# Side-chain swaps in a nanobody against a Trm112p-like protein

The starting design is a nanobody modelled against a helix and neighbouring loops of its target, the Trm112p-like protein from Nitrososphaerota.

Target sequence: MNKTMIDILACPIDKNHPLELFEIKEKENVVSEGALFCPKCSRFYPIIEEIPIMLPDELRDKKQEIQFLENFKDKLPEKIITKANPWHL

Starting design: EVQLVESGGRLVRTGGSLRLSCAASGFLFDNSITGWFRQAPGKEREVVAAIYWDGSSPWHADFVKGRFTISRDNAKNTVYLQMNSLKPEDTAVYYCAAVDYDERGIPSQYWGQGTQVTVSS

Structure prediction before any mutation:
């Protein structure tokens, strides 16, 4: 997703806006890997292969997202890696 | 397919007011997010305001707070940006935008063609 359009996104659970963006990798104004964080409910939403995964908890892939957190634990803040909802390391 | 068409951009004097409209055709879900961006010459696009397609949770960027108001008209499938106390710094092309999510959380993004707002001294 284009970095500019990311600024319009809101938390799918509580509609909170704006979300905090943490870029891990960017190419030509497209965030290819990163995370969005809702400061209201402390949920994170991974950005994988340019796609922000904005799903309710029951539809999310826990195994994939735990692996995401492991892969990027040195690149993301503690509030995401060890304390975020719906799960953390 | 969703299409977004902006209208209402024109030349106004400093301190003036203007209302932009964005008419949507096609289908947007109520949890879709719509809003306004602007791009001045030589600058990056920046978000101005956002609102859910159902009219909930309006949000405004700090640089327009108290001057601009985003709103939605359900009967006309239209999102508005009321712009008051306009300044020359508000001169830009204004774009309507939307993000609509499918059942798997995959976003589709839509842009309008833009409408020019020019604020003279």
């Amino acid at each position: 997703m284009n970095k500019t359009m990311i600024d319009i996104l809101a938390c799918p659970i509580d509609k909170n806006h704006p979300l905090e963006l943490f870029e891990i990798k960017e190419k030509e104004n497209v965030v290819s890997e990163g995370a969005l964080f809702c400061p209201k409910c402390s949920r994170f939403y991974p950005i994988i292969e340019e796609i922000p995964i904005m799903l309710p908890d029951e539809l999310r892939d826990k195994k994939q997202e735990i692996q995401f957190l492991e892969n990027f634990k040195d690149k993301l803040p503690e509030k995401i890696i060890t304390k975020a909802n719906p799960w953390h390391l | 397919e969703v299409q977004l068409v902006e209208s209402g951009g024109r030349l106004v004097r400093t301190g003036g007011s203007l209302r932009l409209s964005c008419a949507a055709s096609g289908f947007l879900f109520d949890n879709s997010i719509t809003g306004w961006f602007r791009q001045a010459p030589g600058k990056e696009r920046e978000v101005v305001a956002a609102i859910y397609w159902d009219g909930s949770s309006p949000w405004h960027a700090d640089f327009v707070k108290g001057r601009f108001t985003i709103s939605r008209d359900n009967a006309k499938n239209t999102v508005y940006l009321q712009m008051n106390s306009l300044k020359p710094e508000d001169t830009a092309v204004y774009y309507c935008a939307a993000v609509d999510y499918d059942e798997r959380g995959i976003p589709s993004q839509y842009w309008g063609q833009g409408t020019q707002v020019t604020v003279s001294s």

The nanobody's framework residues Phe37, Arg45, Val47 and Trp111 lie along the target's helix, at Thr4, Met5, Asp7 and Ile8. Of the binding loops, CDR1 covers target Ile8 to Ala10, CDR2 meets target Ala10, Lys15 and His17, and CDR3 reaches target Met1, Met5, Leu9 and Met54.

Every structure and binding outcome here is a computed prediction, and none comes from an assay. Each variant makes one swap in the incumbent, the best design so far, and is compared with it. Residues belong to the binder unless marked as the target's.

## CDR3 side chains

Ile106→Leu changes a CDR3 residue that has no consistent contact with the target. Is this a gain-of-affinity swap?

Result: No, predicted affinity falls sharply. The variant cannot be placed reliably on the target, and the starting contacts do not explain why.

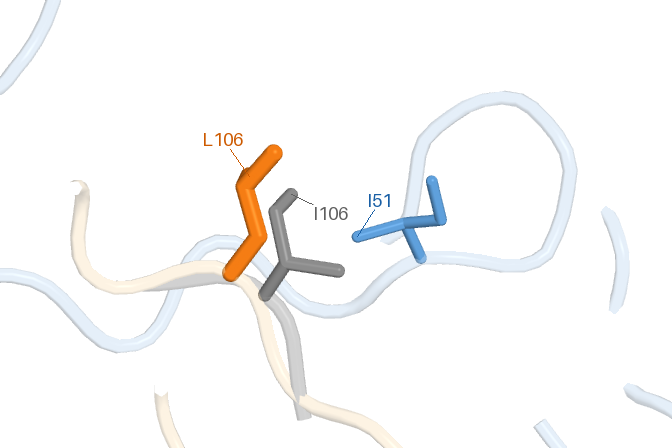
Ile106→Leu near target Ile51, with the old side chain gray, the new one orange and the target blue. Dashes in these pictures mark polar contacts in a single prediction; some don't hold up in repeat predictions, and the text doesn't count them.

Val99→Tyr replaces a small CDR3 side chain resting on target Met5 and Leu9. Is binding impaired?

Result: Yes, predicted binding is severely impaired. No dependable binding mode emerges, perhaps because a tyrosine ring is too large for the space valine fills.

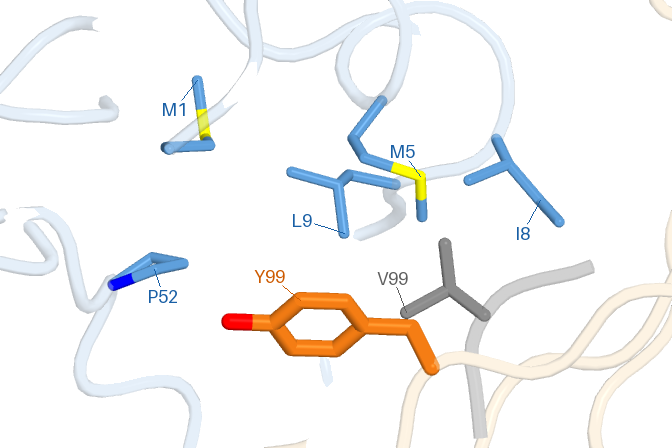
Val99→Tyr among target Met1, Met5, Ile8, Leu9 and Pro52.

## CDR1 and CDR2

Ile33→Trp alters the CDR1 residue covering target Ile8, Leu9 and Ala10. How does it change engagement with the target?

Result: It weakens predicted engagement and leaves the binder's placement uncertain. The patch is nonpolar, but a rigid double ring probably fits its shape poorly.

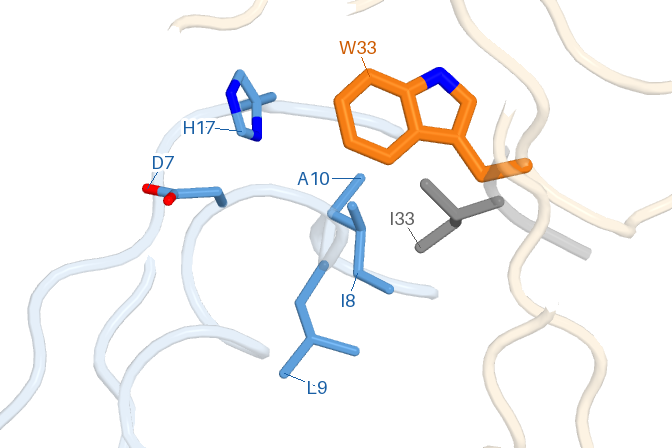
Ile33→Trp beside target Asp7, Ile8, Leu9, Ala10 and His17.

Trp59→Asp replaces the CDR2 ring lying against target His17. Is this variant a poorer binder than the incumbent?

Result: Yes, it is predicted to be far poorer, with no trustworthy arrangement of the complex. A short, charged aspartate presumably cannot supply the broad face that tryptophan offers the histidine.

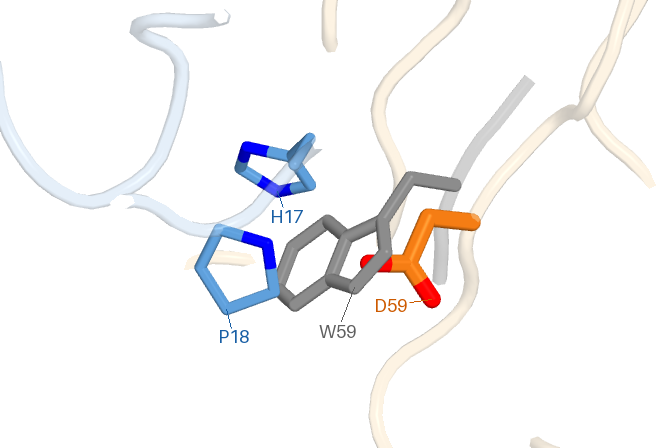
Trp59→Asp beside target His17 and Pro18.

Ile33→Phe puts a single ring in place of the CDR1 isoleucine on target Ile8, Leu9 and Ala10. Does this count as an affinity-maturing change?

Result: No, it erodes predicted affinity, and the position on the target is again unresolved. Together with the tryptophan variant, this suggests that the site accommodates aromatic rings badly.

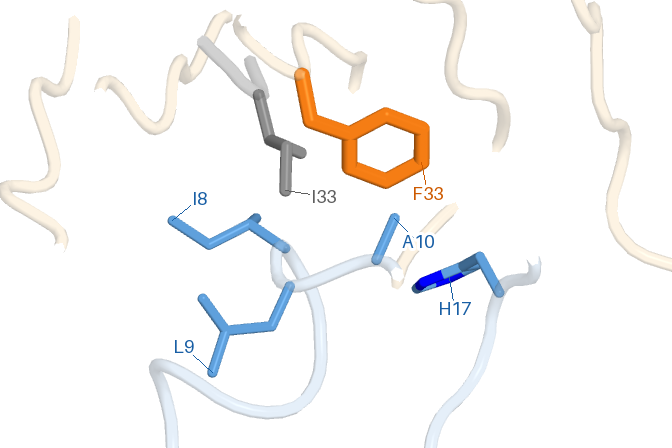
Ile33→Phe beside target Ile8, Leu9, Ala10 and His17.

Tyr52→Phe removes the hydroxyl from a CDR2 ring touching target Ala10 and Lys15. Would one anticipate weaker binding than the incumbent's?

Result: No, better binding is predicted, and this variant becomes the incumbent. Phe52 keeps both contacts. The ring likely does the useful work, while the hydroxyl may have to shed water without gaining a hydrogen bond in return.

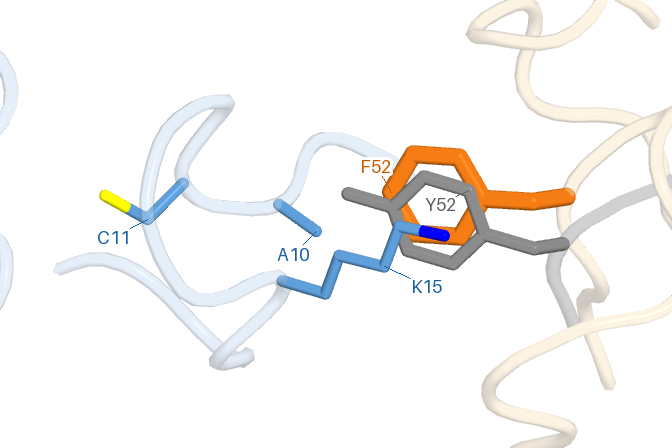
Tyr52→Phe beside target Ala10, Cys11 and Lys15.

Ile33→Met exchanges the branched CDR1 side chain on target Ile8, Leu9 and Ala10 for an unbranched one. Does the swap gain affinity?

Result: Yes, predicted affinity improves, and Met33 is carried forward. It touches target Leu9 and Ala10 but leaves Ile8. Elsewhere, Ala50 gains target His17, Phe52 gains target Pro12, and Phe37 trades target Met5 for Asp7. Methionine's flexibility may let the surrounding surface settle in a way that isoleucine and the stiff rings do not.

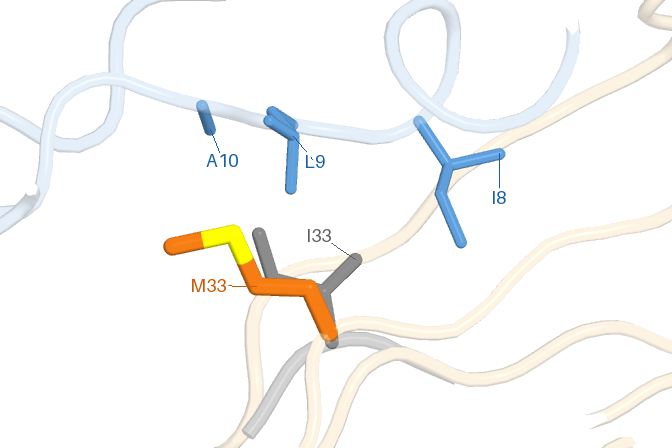
Ile33→Met beside target Ile8, Leu9 and Ala10.

Thr34→Ser trims a methyl group from a CDR1 residue that only grazes target Ile8. Does binding suffer?

Result: No, predicted binding is about the same, so the incumbent stays. Ser34 remains marginal. Met33 shifts from target Leu9 to Ile8, Phe37 loses target Asp7, and Phe52 loses target Pro12, which suggests that these particular contacts are not decisive.

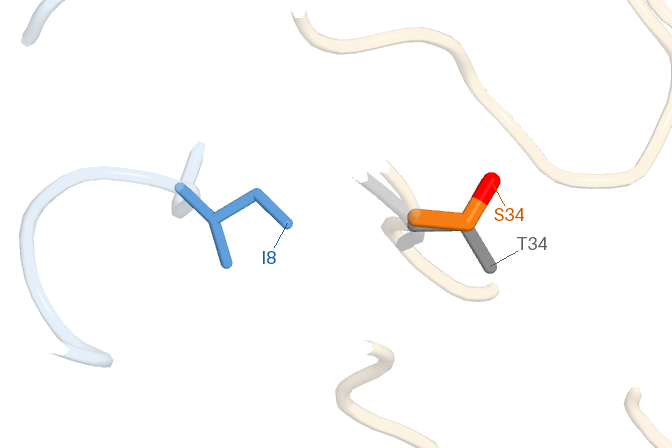
Thr34→Ser near target Ile8.

## Facing the target's loops

Tyr101→Phe changes a CDR3 ring that, in the incumbent, rests on target Met54 and hydrogen-bonds to the backbone of target Pro52. What happens to engagement?

Result: Modelled engagement strengthens, and Phe101 joins the incumbent. The hydrogen bond goes, but the contact with target Met54 stays. Pro107 gains target Pro52, while Trp59 loses target Pro18. An interfacial hydrogen bond replaces bonds to water, so this one may be worth less than the nonpolar packing that follows its removal.

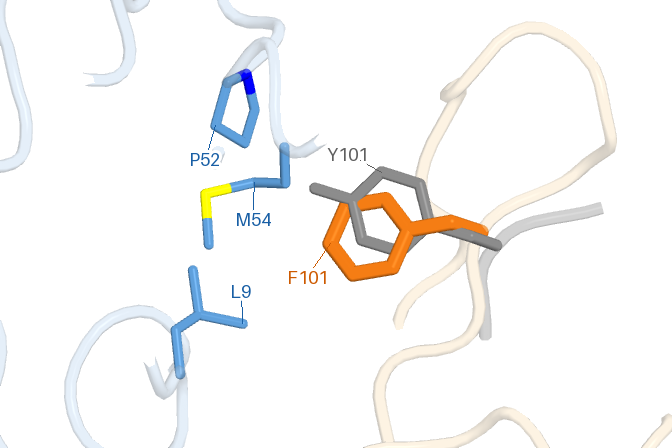
Tyr101→Phe among target Leu9, Pro52 and Met54.

Phe52→Gln substitutes a polar amide for the CDR2 ring on target Ala10, Pro12 and Lys15. Is the variant a poorer binder than the incumbent?

Result: Yes, it is computed to be poorer. Gln52 holds only target Ala10, and new contacts from Trp53 to target Lys15 and from Phe101 to target Leu9 do not compensate. The proline ring and the lysine's hydrocarbon stem seem to need a broad nonpolar partner.

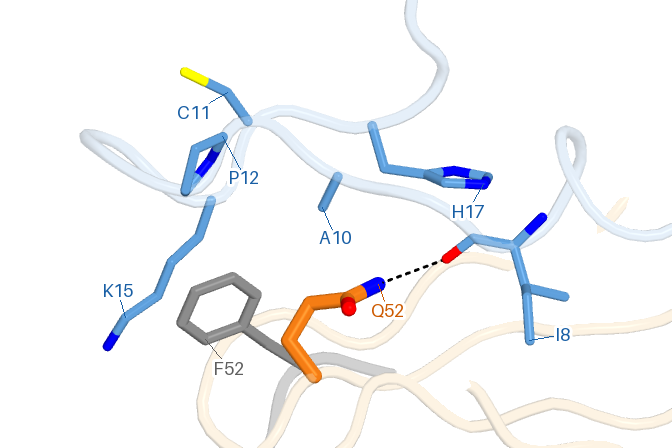
Phe52→Gln with nearby target residues including Ala10, Pro12 and Lys15.

Arg104→Tyr removes a positive charge from a CDR3 position that just brushes target Leu55. Does this mature affinity?

Result: No, predicted affinity stays flat, and Arg104 is retained. Tyrosine makes equally slight contact, although Phe101 picks up target Leu9. The position is probably too peripheral for this change to matter.

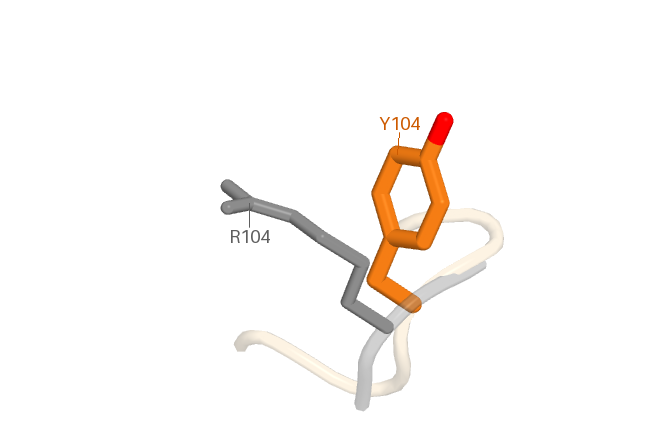
Arg104→Tyr, with no target residue close enough to be drawn.

## Around the target's N-terminus

Gln109→Tyr replaces a CDR3 residue that lies against target Met1 and Met5 and hydrogen-bonds to the backbone of target Asn2. Should one expect it to bind less well than the incumbent?

Result: Yes, weaker binding is expected. Tyr109 keeps both methionine contacts and Phe101 gains target Leu9, but the hydrogen bond disappears. Glutamine's amide probably reaches the backbone in a geometry that tyrosine cannot match.

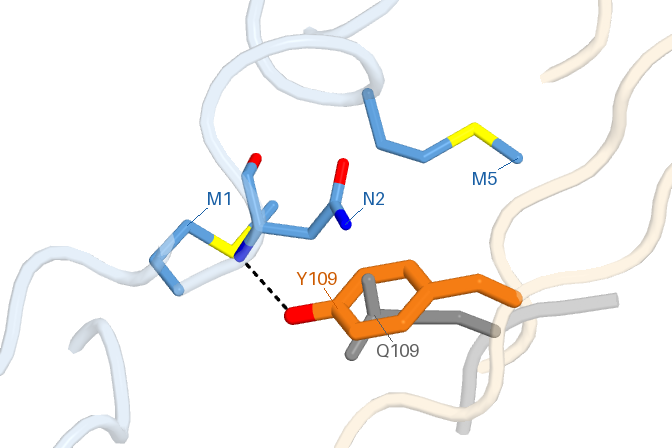
Gln109→Tyr beside target Met1, Asn2 and Met5.

Val99→Tyr returns in the present incumbent, where this CDR3 valine touches target Met5, Ile8 and Leu9. Is it a gain-of-affinity swap in this setting?

Result: No, predicted affinity again drops steeply. This time the complex can be modelled, with Tyr99 keeping target Met5 and Leu9 and exchanging Ile8 for Met1. Ala50 loses target His17, Pro107 loses target Pro52, and Gln109 loses target Met1. Such scattered losses suggest that the large ring wedges the surfaces apart.

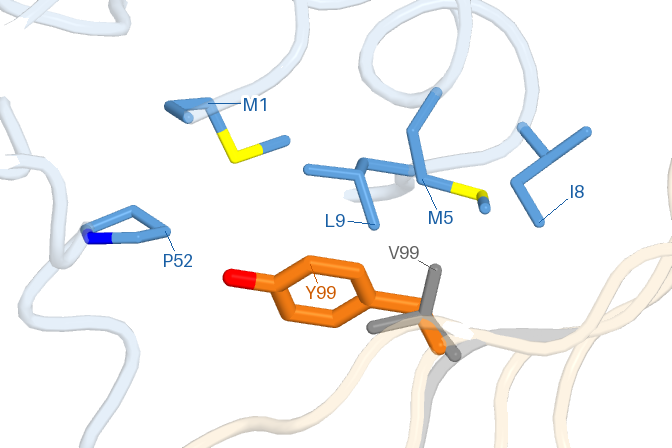
Val99→Tyr in the later incumbent, among target Met1, Met5, Ile8, Leu9 and Pro52.

## Other CDR3 and CDR2 contacts

Ile106→Leu also returns, with the CDR3 isoleucine now resting on target Ile51. Is binding impaired?

Result: No, predicted binding is preserved, and the incumbent stands. Leu106 keeps target Ile51, and Phe101 gains target Leu9. The same swap is very costly in the starting design, so the intervening changes may make the interface more tolerant.

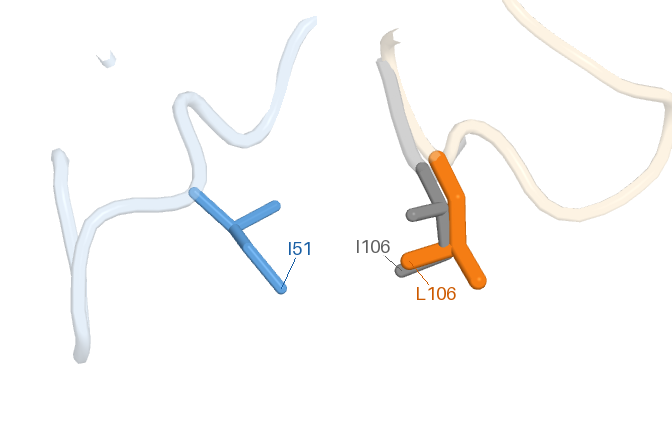
Ile106→Leu in the later incumbent, beside target Ile51.

Ser56→Glu places a negative charge where a CDR2 serine hydrogen-bonds to target Lys15. How does engagement respond?

Result: Predicted engagement is essentially unchanged, and Ser56 stays. Glu56 finds no lasting partner, and Trp53 loses target Pro12. A nearby opposite charge does not guarantee a salt bridge, and the serine's bond appears dispensable.

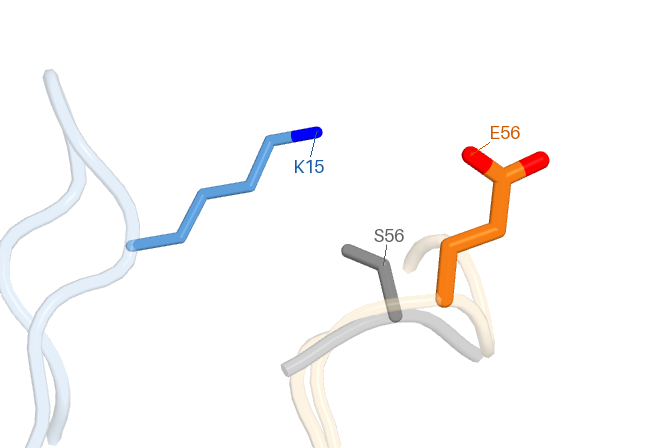
Ser56→Glu near target Lys15.

Gly105→Asn adds a side chain where CDR3 only skims target Pro52 and Leu55. Does this make a poorer binder than the incumbent?

Result: No, it is predicted to be equivalent, and the swap is not kept. Asn105 hydrogen-bonds to the backbone of target Pro52 and Met54 and leans on target Leu55. Phe101 gains target Leu9, while Pro107 loses target Pro52. The new bonds may only repay the cost of shedding water and disturbing existing packing.

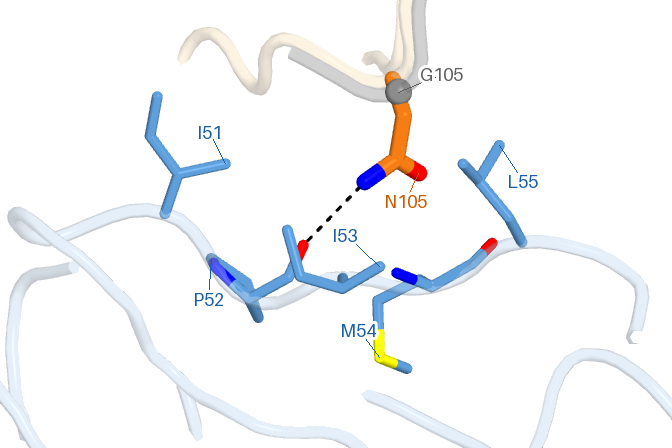
Gly105→Asn beside the target stretch from Ile51 to Leu55.

## What the target wants from a binder

The best design carries Tyr52→Phe, Ile33→Met and Tyr101→Phe. It is predicted to bind far better than the starting design, and its interface is modelled with confidence.

Final design: EVQLVESGGRLVRTGGSLRLSCAASGFLFDNSMTGWFRQAPGKEREVVAAIFWDGSSPWHADFVKGRFTISRDNAKNTVYLQMNSLKPEDTAVYYCAAVDFDERGIPSQYWGQGTQVTVSS

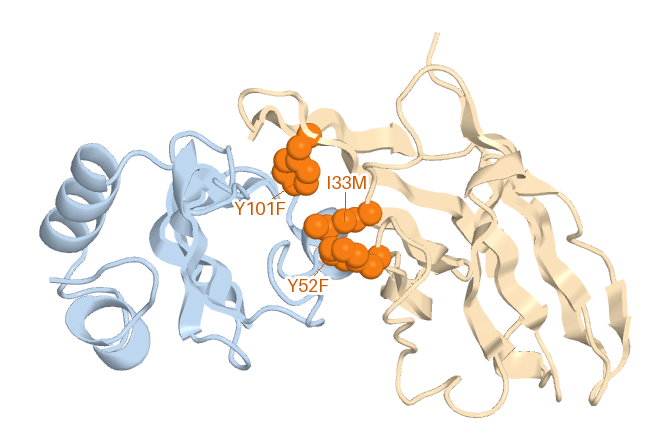
The final complex, with the target pale blue, the binder pale orange and the side chains that differ from the start as orange spheres.

The predictions favor a largely nonpolar surface of closely matched shape. Flexible Met33 suits target Leu9 and Ala10, and compact Val99 suits target Met5, Ile8 and Leu9. The target's loops favor rings: Phe52 on its Ala10, Pro12 and Lys15, Trp59 on its His17, and Phe101 on its Met54. Framework Phe37, Val47 and Trp111 cover the helix, though no variant tests them.

Among polar contacts, the predictions favor keeping Gln109 against the backbone of target Asn2. Asp54 forms an untested salt bridge with target Lys15, while the swaps at binder positions 34, 56, 104 and 105 make little difference.

They disfavor aromatic rings at binder position 33, tyrosine at 99 or 109, aspartate at 59, glutamine at 52, and ring hydroxyls at 52 and 101. Isoleucine is the safer choice at 106, where tolerance of leucine depends on the rest of the design.